Changing an antibody against an MGMT family protein

The target is an MGMT family protein from Bacillota, possibly a single domain of it: MEPKNPSEPSFAQRVEEALLQVPPGRVVTYGGLALLAGRPRAARAVGMLMARNPYGELLPCHRVVSASGELSSRSFRQEQARRLRAEGVEVVDFHVDLSRYGWDGRSRS

The starting antibody Fv, numbered sequentially along each chain, is: VH: EVQLVESGGGLIQPGGSLRLSCAASGLTISNNYMHWVRQAPGKGLEWVSVLDLDDDIYYADSVKGRFTISRNNSKNTLYLQMNSLRAEDTAIYYCARGSATSFASWGQGTLVTVSS VL: DIQMTQSPSSVSASVGDRVTITCRASQGIKIFLAWYQQKPGKAPQLLIYAASNLYSGVPPRFSGSGSGTDFTLTITSLQPEDFASYYCQQRPSGSPATFGGGTKVEIK

Predicted starting complex, target first:
């Protein structure tokens, strides 16, 4: 296997870069991150990357929600809701209104 | 609790070889971006190498061709094989883990001295 | 290779002072810059990631700003425990990393 130097970013790195750009008070879906990372049909792969959680507190993972706006995992959803509310996001029954809080990235630029 | 413990440093003559180890606990190294960073006595930090999540490997120009980063997943251990050592390789060597772009957890370091 | 030019190389300041440290990248690196604190005999510790995000447990008197090529670390009210060396580090994804040359902050 040949090392990449200089290299093209991997899908995992593109997902990380996209997530770091989601502003406070906004959310993105797993599919939205997949689109921003250049693989629009790879929402499951994004979910698998996020589940590995190799980065701890280095990514704003609390800003990622399902396609319906539901908060992610049962074990994290209370903490996720607290973090989102601290950023001014309304969370009701562990659900976020994507029409109000969804972020589409820089698709126009 | 994340812990990274480096070992394998010591005194070696120029041209010699050493293998550094970084034993990890509280994390799985194959799920992390794993780095080696060194610091010569009294000097600043110098990045050495990374093993990315997709097994992509990058080296600093100063060590390319002489150093090899690797891991053993069953032992949860990162390695740095250092060959053709030079006096300017004398440093404390740290392993670190983080994201693709920054390093959150660091070990205590292991000293490598390359001297006649 | 992306070169990081960090300045100043040292600064003497009093408790309560505002201290500003800068890093300039030789090419654009977007927001992919981190700041570290290192005390003598210790490993570095992360302060700021992705230019402006405060790492967990870091006091709010530390802040980072910038994008592209020009980045700043600010300590708004210097405390005695802030006597240390500070390094910037860049790594856009898919590339080698580099550190700035460091800044030693000395308390008068």
């Amino acid at each position: 296997m040949e090392p990449k130097n200089p290299s093209e970013p991997s899908f995992a790195q593109r997902v990380e870069e996209a997530l770091l750009q989601v502003p406070p008070g906004r959310v993105v879906t797993y599919g939205g991150l997949a689109l921003l990372a250049g693989r629009p049909r790879a929402a499951r792969a994004v979910g698998m990357l996020m589940a590995r959680n190799p980065y701890g507190e280095l990514l704003p993972c609390h800003r990622v929600v399902s396609a319906s706006g539901e908060l992610s995992s049962r074990s994290f959803r209370q903490e996720q809701a607290r973090r989102l509310r601290a950023e001014g996001v309304e969370v009701v029954d562990f659900h976020v209104d994507l029409s109000r809080y969804g972020w589409d990235g820089r698709s126009r630029s | 609790e994340v812990q990274l413990v480096e070992s394998g440093g010591g005194l070696i003559q120029p041209g010699g070889s050493l293998r550094l180890s970084c034993a990890a606990s509280g994390l799985t190294i194959s799920n992390n971006y794993m780095h080696w960073v060194r610091q010569a006595p009294g000097k600043g930090l110098e990045w050495v190498s990374v093993l990315d999540l997709d097994d992509d490997i990058y080296y600093a120009d100063s060590v390319k061709g002489r150093f090899t980063i690797s891991r053993n997943n069953s032992k949860n251990t990162l390695y740095l094989q250092m060959n053709s050592l030079r006096a300017e390789d004398t440093a404390i060597y740290y392993c670190a883990r983080g994201s693709a772009t920054s390093f959150a957890s660091w070990g205590q370091g292991t000293l490598v001295t390359v001297s006649s | 290779d992306i070169q990081m030019t960090q300045s100043p190389s040292s600064v003497s300041a009093s408790v309560g002072d505002r201290v500003t440290i800068t890093c300039r990248a030789s090419q654009g690196i977007k927001i992919f810059l981190a700041w570290y604190q290192q005390k003598p005999g210790k490993a570095p510790q992360l302060l700021i990631y992705a230019a402006s995000n405060l790492y967990s447990g870091v006091p709010p008197r530390f802040s980072g700003s910038g994008s592209g090529t020009d980045f700043t670390l600010t300590i708004t009210s210097l405390q005695p425990e802030d006597f240390a060396s500070y390094y910037c580090q860049q790594r856009p994804s898919g590339s080698p990393a580099t550190f700035g040359g460091g800044t030693k902050v000395e308390i008068k």

All structures and effects on binding described here come from computation, not from experiment.

What does heavy-chain Gly98Met/Ala100Tyr do to the starting antibody? It is expected to reduce affinity sharply. In the starting CDR-H3 loop, Gly98 grazes the target's Tyr55 and Leu58, and the backbone of Ala100 hydrogen bonds to target Glu16. With the two larger side chains, the antibody cannot be placed reliably on the target. The loop may lack room for them, though neither change can be blamed individually. The starting antibody remains the parent, the design from which the next candidate is made.

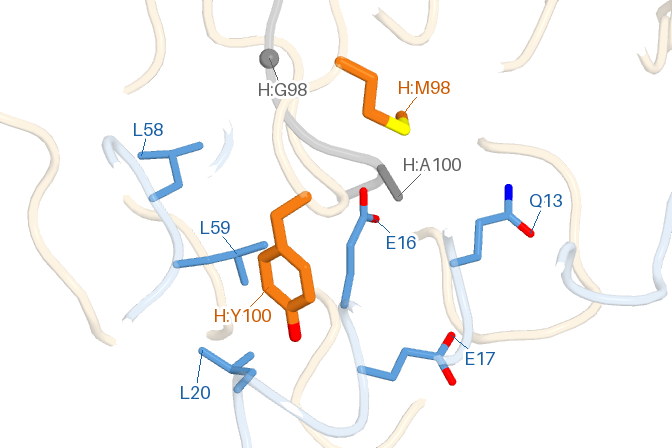
Heavy-chain Gly98Met/Ala100Tyr, with old side chains in gray, new ones in orange, and target residues including Gln13, Glu16 and Leu58 in blue. These views use one predicted model apiece and draw its polar contacts as dashes; some don't hold up in repeat predictions, and the text doesn't count them.

How does heavy-chain Ser99His fare together with light-chain Ile31Trp? A large reduction in affinity is expected, and the parent stays. Heavy-chain Ser99 originally rests against target Tyr55 and Leu58, while light-chain Ile31 meets target Leu20. The candidate yields no trustworthy model of the complex. Crowding by one or both new rings is plausible, but there are no new contacts to check that against.

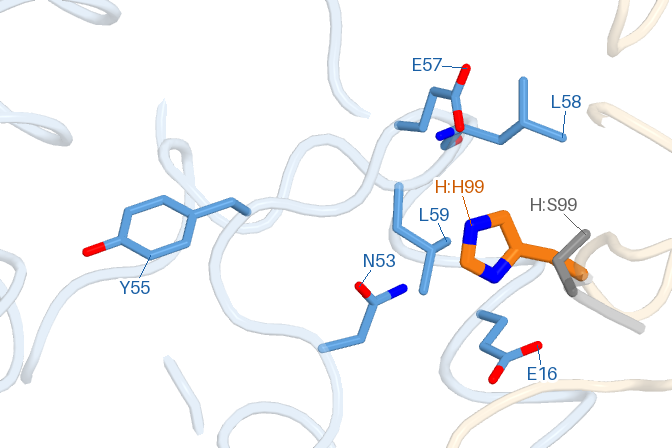
Heavy-chain Ser99His near target Tyr55, Glu57 and Leu58.

What about heavy-chain Tyr58Met, in CDR-H2? Affinity is expected to stay about the same, so the change is not kept. The tyrosine lies against target Asn5, whereas methionine only brushes Pro6 and Ser7. Elsewhere, heavy-chain Ala100 gains contact with target Gln13 and light-chain Tyr55 bonds to target Glu57, while light-chain Gly94 loses its backbone hydrogen bond to Gln13. The gains and losses may cancel.

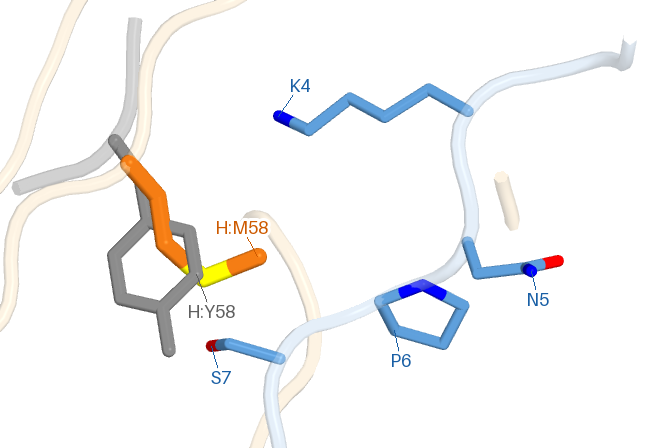
Heavy-chain Tyr58Met beside target Lys4, Asn5, Pro6 and Ser7.

What happens with heavy-chain Asp56Phe, in the same loop? This change is expected to enhance affinity. The aspartate forms a salt bridge with target Lys4, and phenylalanine gives that up to lie against target Pro6 and Ser10. Heavy-chain Leu53 also reaches target Ala12, and new hydrogen bonds join the heavy-chain Tyr59 backbone to target Asn5 and light-chain Tyr55 to target Glu57. An exposed salt bridge is often worth little because water competes for both charges, so covering a proline with an aromatic ring may be the better trade. This candidate becomes the parent.

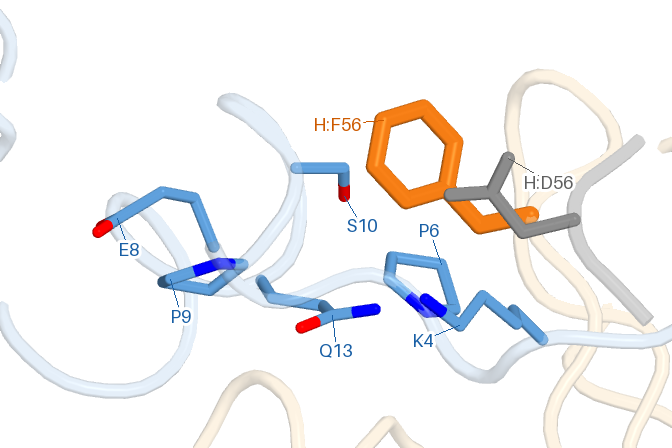
Heavy-chain Asp56Phe with target Lys4, Pro6, Pro9 and Ser10.

What comes of pairing heavy-chain Asn32Phe with light-chain Ser93Gly? Together they are expected to enhance affinity, and both are carried forward. In CDR-H1, Asn32 has no lasting contact with the target, and phenylalanine just reaches target Asn53. In CDR-L3, Ser93 touches target Pro9, Gln13 and Glu17, bonding to Glu17 through both side chain and backbone. Glycine keeps only the backbone bond.

Meanwhile, heavy-chain Asp52 switches its hydrogen bond from target Gln13 to Ser10, and heavy-chain Asp54 and Tyr58 bond to the target backbone at Ala12 and Glu8, respectively. Heavy-chain Tyr33 stops leaning on Gln13. The benefit may come from this resettling, but it cannot be assigned to either change alone.

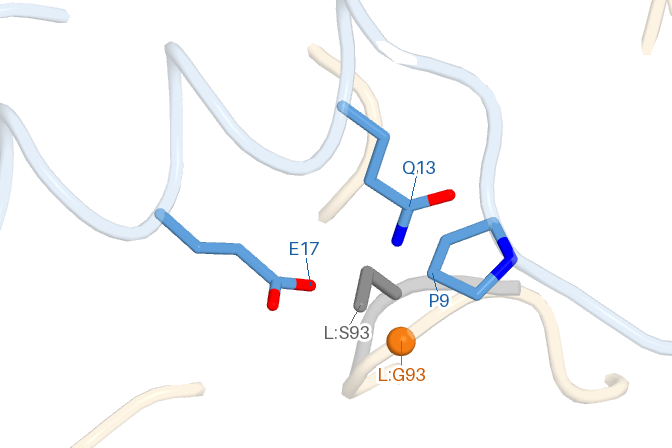
Light-chain Ser93Gly beside target Pro9, Gln13 and Glu17.

Where does heavy-chain Ser99Val lead? It is expected to leave affinity roughly unchanged, and the parent keeps serine. Valine preserves the contact with target Leu58 and adds Glu57, but the antibody shifts on the target. Heavy-chain Ala100 gains contact with target Glu16 and Leu59, while heavy-chain Asp52 and Asp54 lose contacts with target Ser10. A closer fit in one loop seems to cost some fit in another.

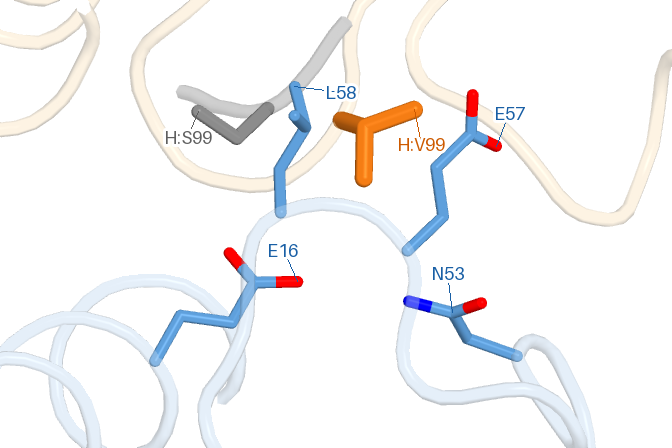
Heavy-chain Ser99Val with target Glu16, Asn53, Glu57 and Leu58.

What is the effect of heavy-chain Ile29Leu/Ser30Asp? No appreciable change in affinity is expected, and neither is kept. Position 29 has no persistent target contact with either side chain. Position 30 hydrogen bonds to target Arg52 through its backbone, which serine and aspartate supply equally, and the new negative charge forms no salt bridge with that arginine.

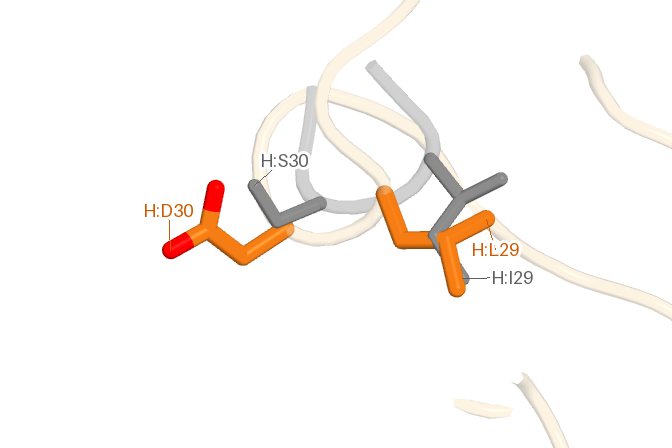
Heavy-chain Ile29Leu/Ser30Asp, with no target residue close enough to draw.

How does light-chain Ala50Ile, in CDR-L2, compare with the parent? It is expected to reduce affinity greatly, so alanine stays. Both side chains contact target Leu20, but with isoleucine present, light-chain Ile31 loses its own contact with that leucine. The branched side chain probably crowds a spot that alanine already fills. A hydrophobic patch does not always reward a larger hydrophobic partner.

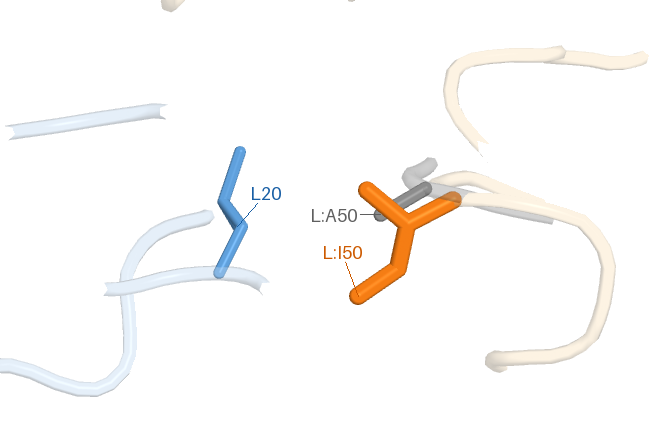
Light-chain Ala50Ile next to target Leu20.

And heavy-chain Ala100Met? Expected affinity is about level with the parent's, and the change is set aside. Methionine keeps alanine's contact with target Gln13 and the backbone bond to Glu16, and also reaches Glu17. However, heavy-chain Asp52 swaps its bond from target Ser10 back to Gln13, and heavy-chain Tyr58 loses its bond to target Glu8. Position 100 appears to accept a long, flexible side chain without profiting from it.

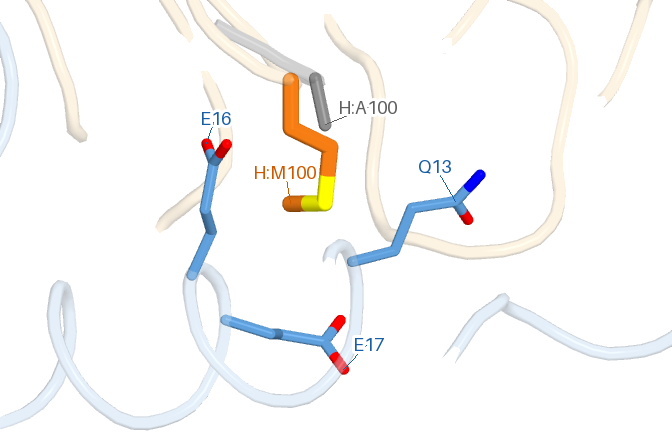
Heavy-chain Ala100Met beside target Gln13, Glu16 and Glu17.

What does heavy-chain Phe32Lys/Tyr58Leu do? The pair is expected to reduce affinity substantially and is dropped. Lysine, like phenylalanine, only skims target Asn53. Leucine retains contact with target Pro6 but loses the tyrosine's contact with Asn5 and, lacking a hydroxyl, its bond to the Glu8 backbone. Heavy-chain Asp54 also loses contacts with target Ser10 and Ala12, and light-chain Tyr55 its bond to target Glu57. A loosened CDR-H2 could explain the result, but methionine at 58 is tolerated in the starting antibody, so the lysine may matter too.

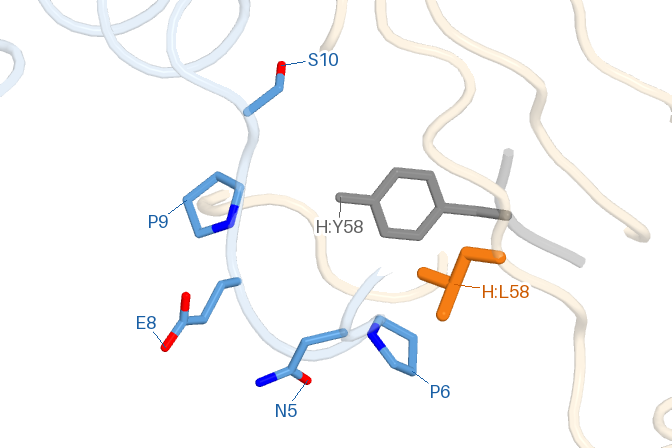
Heavy-chain Tyr58Leu near target Asn5, Pro6 and Glu8.

What follows from light-chain Pro92Arg, in CDR-L3? It is expected to enhance affinity, and the candidate becomes the parent. Proline and arginine both make only glancing contact with target Gln13 and Glu17, so the contacts do not explain the gain. A positive charge near Glu17 might help, as might freeing the backbone from proline's ring, but no salt bridge appears.

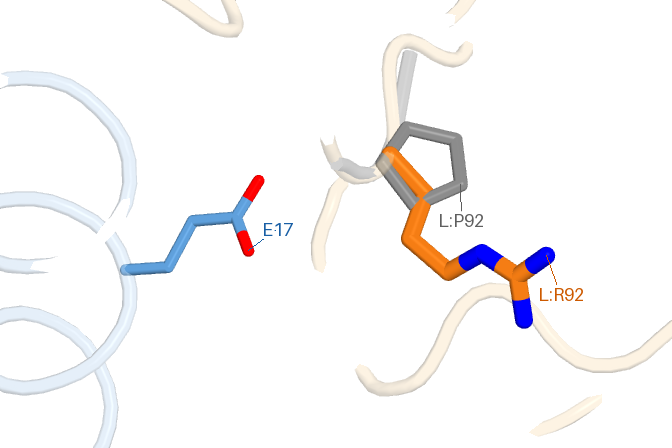
Light-chain Pro92Arg near target Glu17.

How does heavy-chain Ser30Asp behave on its own? Affinity is expected to hold steady, and serine remains. The backbone hydrogen bond to target Arg52 is present before and after. As with the earlier paired change, this suggests that the main chain does the work here.

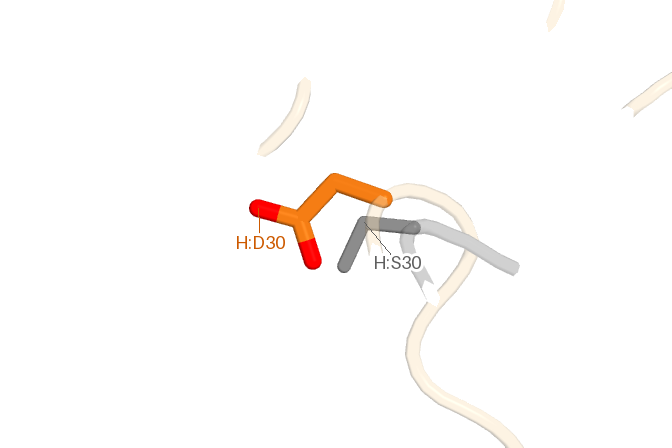
Heavy-chain Ser30Asp, with no target residue near enough to be shown.

What about light-chain Tyr49Arg, a framework change? This one is expected to reduce affinity and is not adopted. Arginine keeps the tyrosine's contact with target Leu58 and adds a hydrogen bond to its backbone, and heavy-chain Thr101 now meets target Leu20. Across the interface, though, heavy-chain Asp52 and Asp54 lose bonds to target Ser10 and Phe11, and heavy-chain Phe56 leaves target Pro9. Those distant losses seem to outweigh the gains.

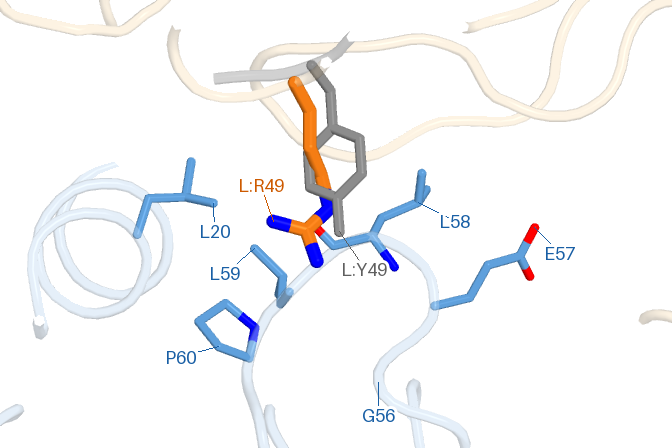
Light-chain Tyr49Arg with target Leu20, Glu57, Leu58 and Leu59.

What does heavy-chain Ile57Leu bring? It is expected to make little difference to affinity, so the parent stands. Isoleucine has no stable target contact, and leucine only grazes target Met1, Lys4 and Asn5. Light-chain Gly93 gains a backbone bond to target Gln13 while heavy-chain Phe56 loses target Pro9, apparently an even exchange.

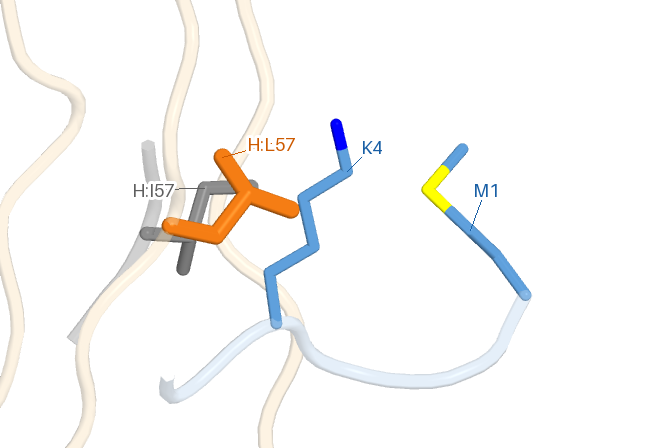
Heavy-chain Ile57Leu near target Met1 and Lys4.

How does light-chain Phe32Leu, in CDR-L1, turn out? Expected affinity is essentially unchanged, and phenylalanine is retained. The ring spans target Glu17, Leu20 and Gln21, whereas leucine holds only Glu17. Light-chain Gly93 again picks up a backbone bond to target Gln13. Either that compensates, or the ring's additional contacts contribute little.

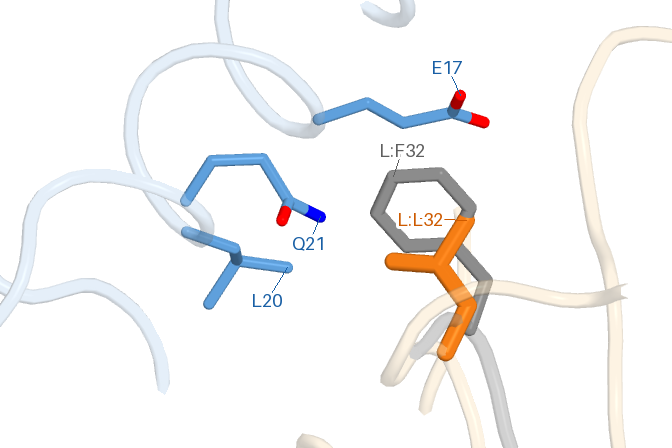
Light-chain Phe32Leu beside target Glu17, Leu20 and Gln21.

What happens with heavy-chain Gly98Gln? It is expected to reduce affinity, and the parent keeps glycine. Where glycine just brushes target Leu58, glutamine hydrogen bonds to target Gln13 and Glu16. But heavy-chain Tyr33 loses both its hydrogen bond and its close contact with Glu16, settling against target Ala12 and Gln13, and heavy-chain Phe56 loses target Pro9. The glutamine seems to win its bonds by displacing an established partner.

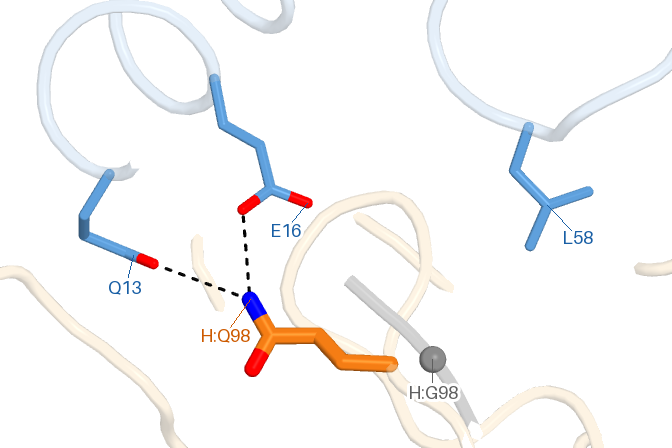
Heavy-chain Gly98Gln with target Gln13, Glu16 and Leu58.

And heavy-chain Gly98Asp? A steep reduction in affinity is expected, so glycine stays. In place of glycine's light touch on target Leu58, there is no dependable bound arrangement to inspect. Every candidate that replaces this glycine fares worse, suggesting that the loop needs its small size or backbone freedom. Repulsion from target Glu16 could add to the cost for aspartate.

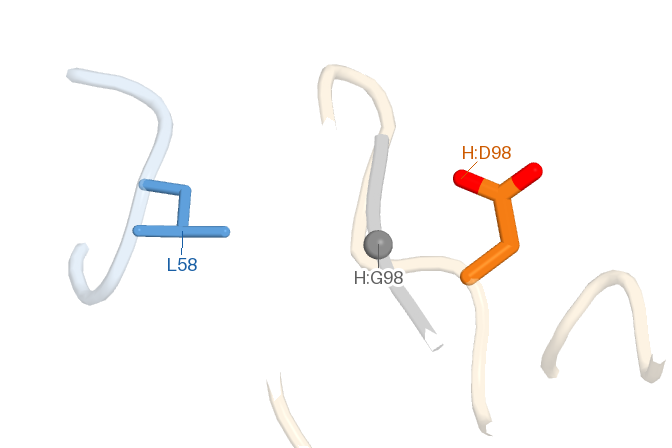
Heavy-chain Gly98Asp near target Leu58.

The best design overall carries heavy-chain Asn32Phe/Asp56Phe and light-chain Pro92Arg/Ser93Gly. Together these changes are expected to enhance affinity greatly over the starting antibody, and the interface is modelled with confidence.

Its sequence is: VH: EVQLVESGGGLIQPGGSLRLSCAASGLTISNFYMHWVRQAPGKGLEWVSVLDLDDFIYYADSVKGRFTISRNNSKNTLYLQMNSLRAEDTAIYYCARGSATSFASWGQGTLVTVSS VL: DIQMTQSPSSVSASVGDRVTITCRASQGIKIFLAWYQQKPGKAPQLLIYAASNLYSGVPPRFSGSGSGTDFTLTITSLQPEDFASYYCQQRRGGSPATFGGGTKVEIK

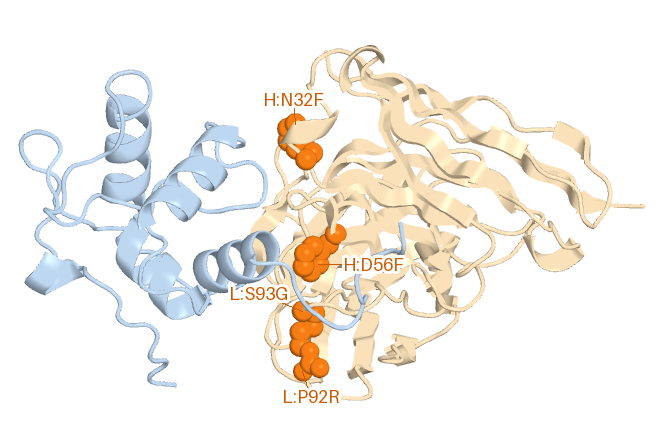
The whole final complex, with the target in pale blue, the antibody in pale orange and the side chains that differ from the start as orange spheres.

Along the target's proline-rich N-terminal stretch, the predictions favor aromatic side chains supported by hydrogen bonds. Heavy-chain Phe56 covers target Pro9 and Ser10 and is preferred to a salt-bridging aspartate. Heavy-chain Tyr58 lies on target Asn5 and Pro6 and bonds to the Glu8 backbone, while the short polar side chains of heavy-chain Asp52 and Asp54 hold target Ser10, Phe11 and Ala12.

On the helix that follows, they favor serving target Glu16 with heavy-chain Tyr33 and the backbone of heavy-chain residue 100. Near target Glu17 they favor light-chain Arg92, along with light-chain Gly93, whose benefit is seen only jointly with heavy-chain Phe32. Target Leu20 suits a small light-chain Ala50 flanked by hydrophobic residues at light-chain 31 and 32. Target Leu58 suits light-chain Tyr49 and Tyr55, with compact side chains at heavy-chain 99 and 104.

The predictions argue against replacing heavy-chain Gly98, putting isoleucine at light-chain 50 or arginine at light-chain 49, adding rings at heavy-chain 99 and light-chain 31 together, and combining heavy-chain Lys32 with Leu58. On this target, a new contact is predicted to be worth little if it disturbs those the other loops already make.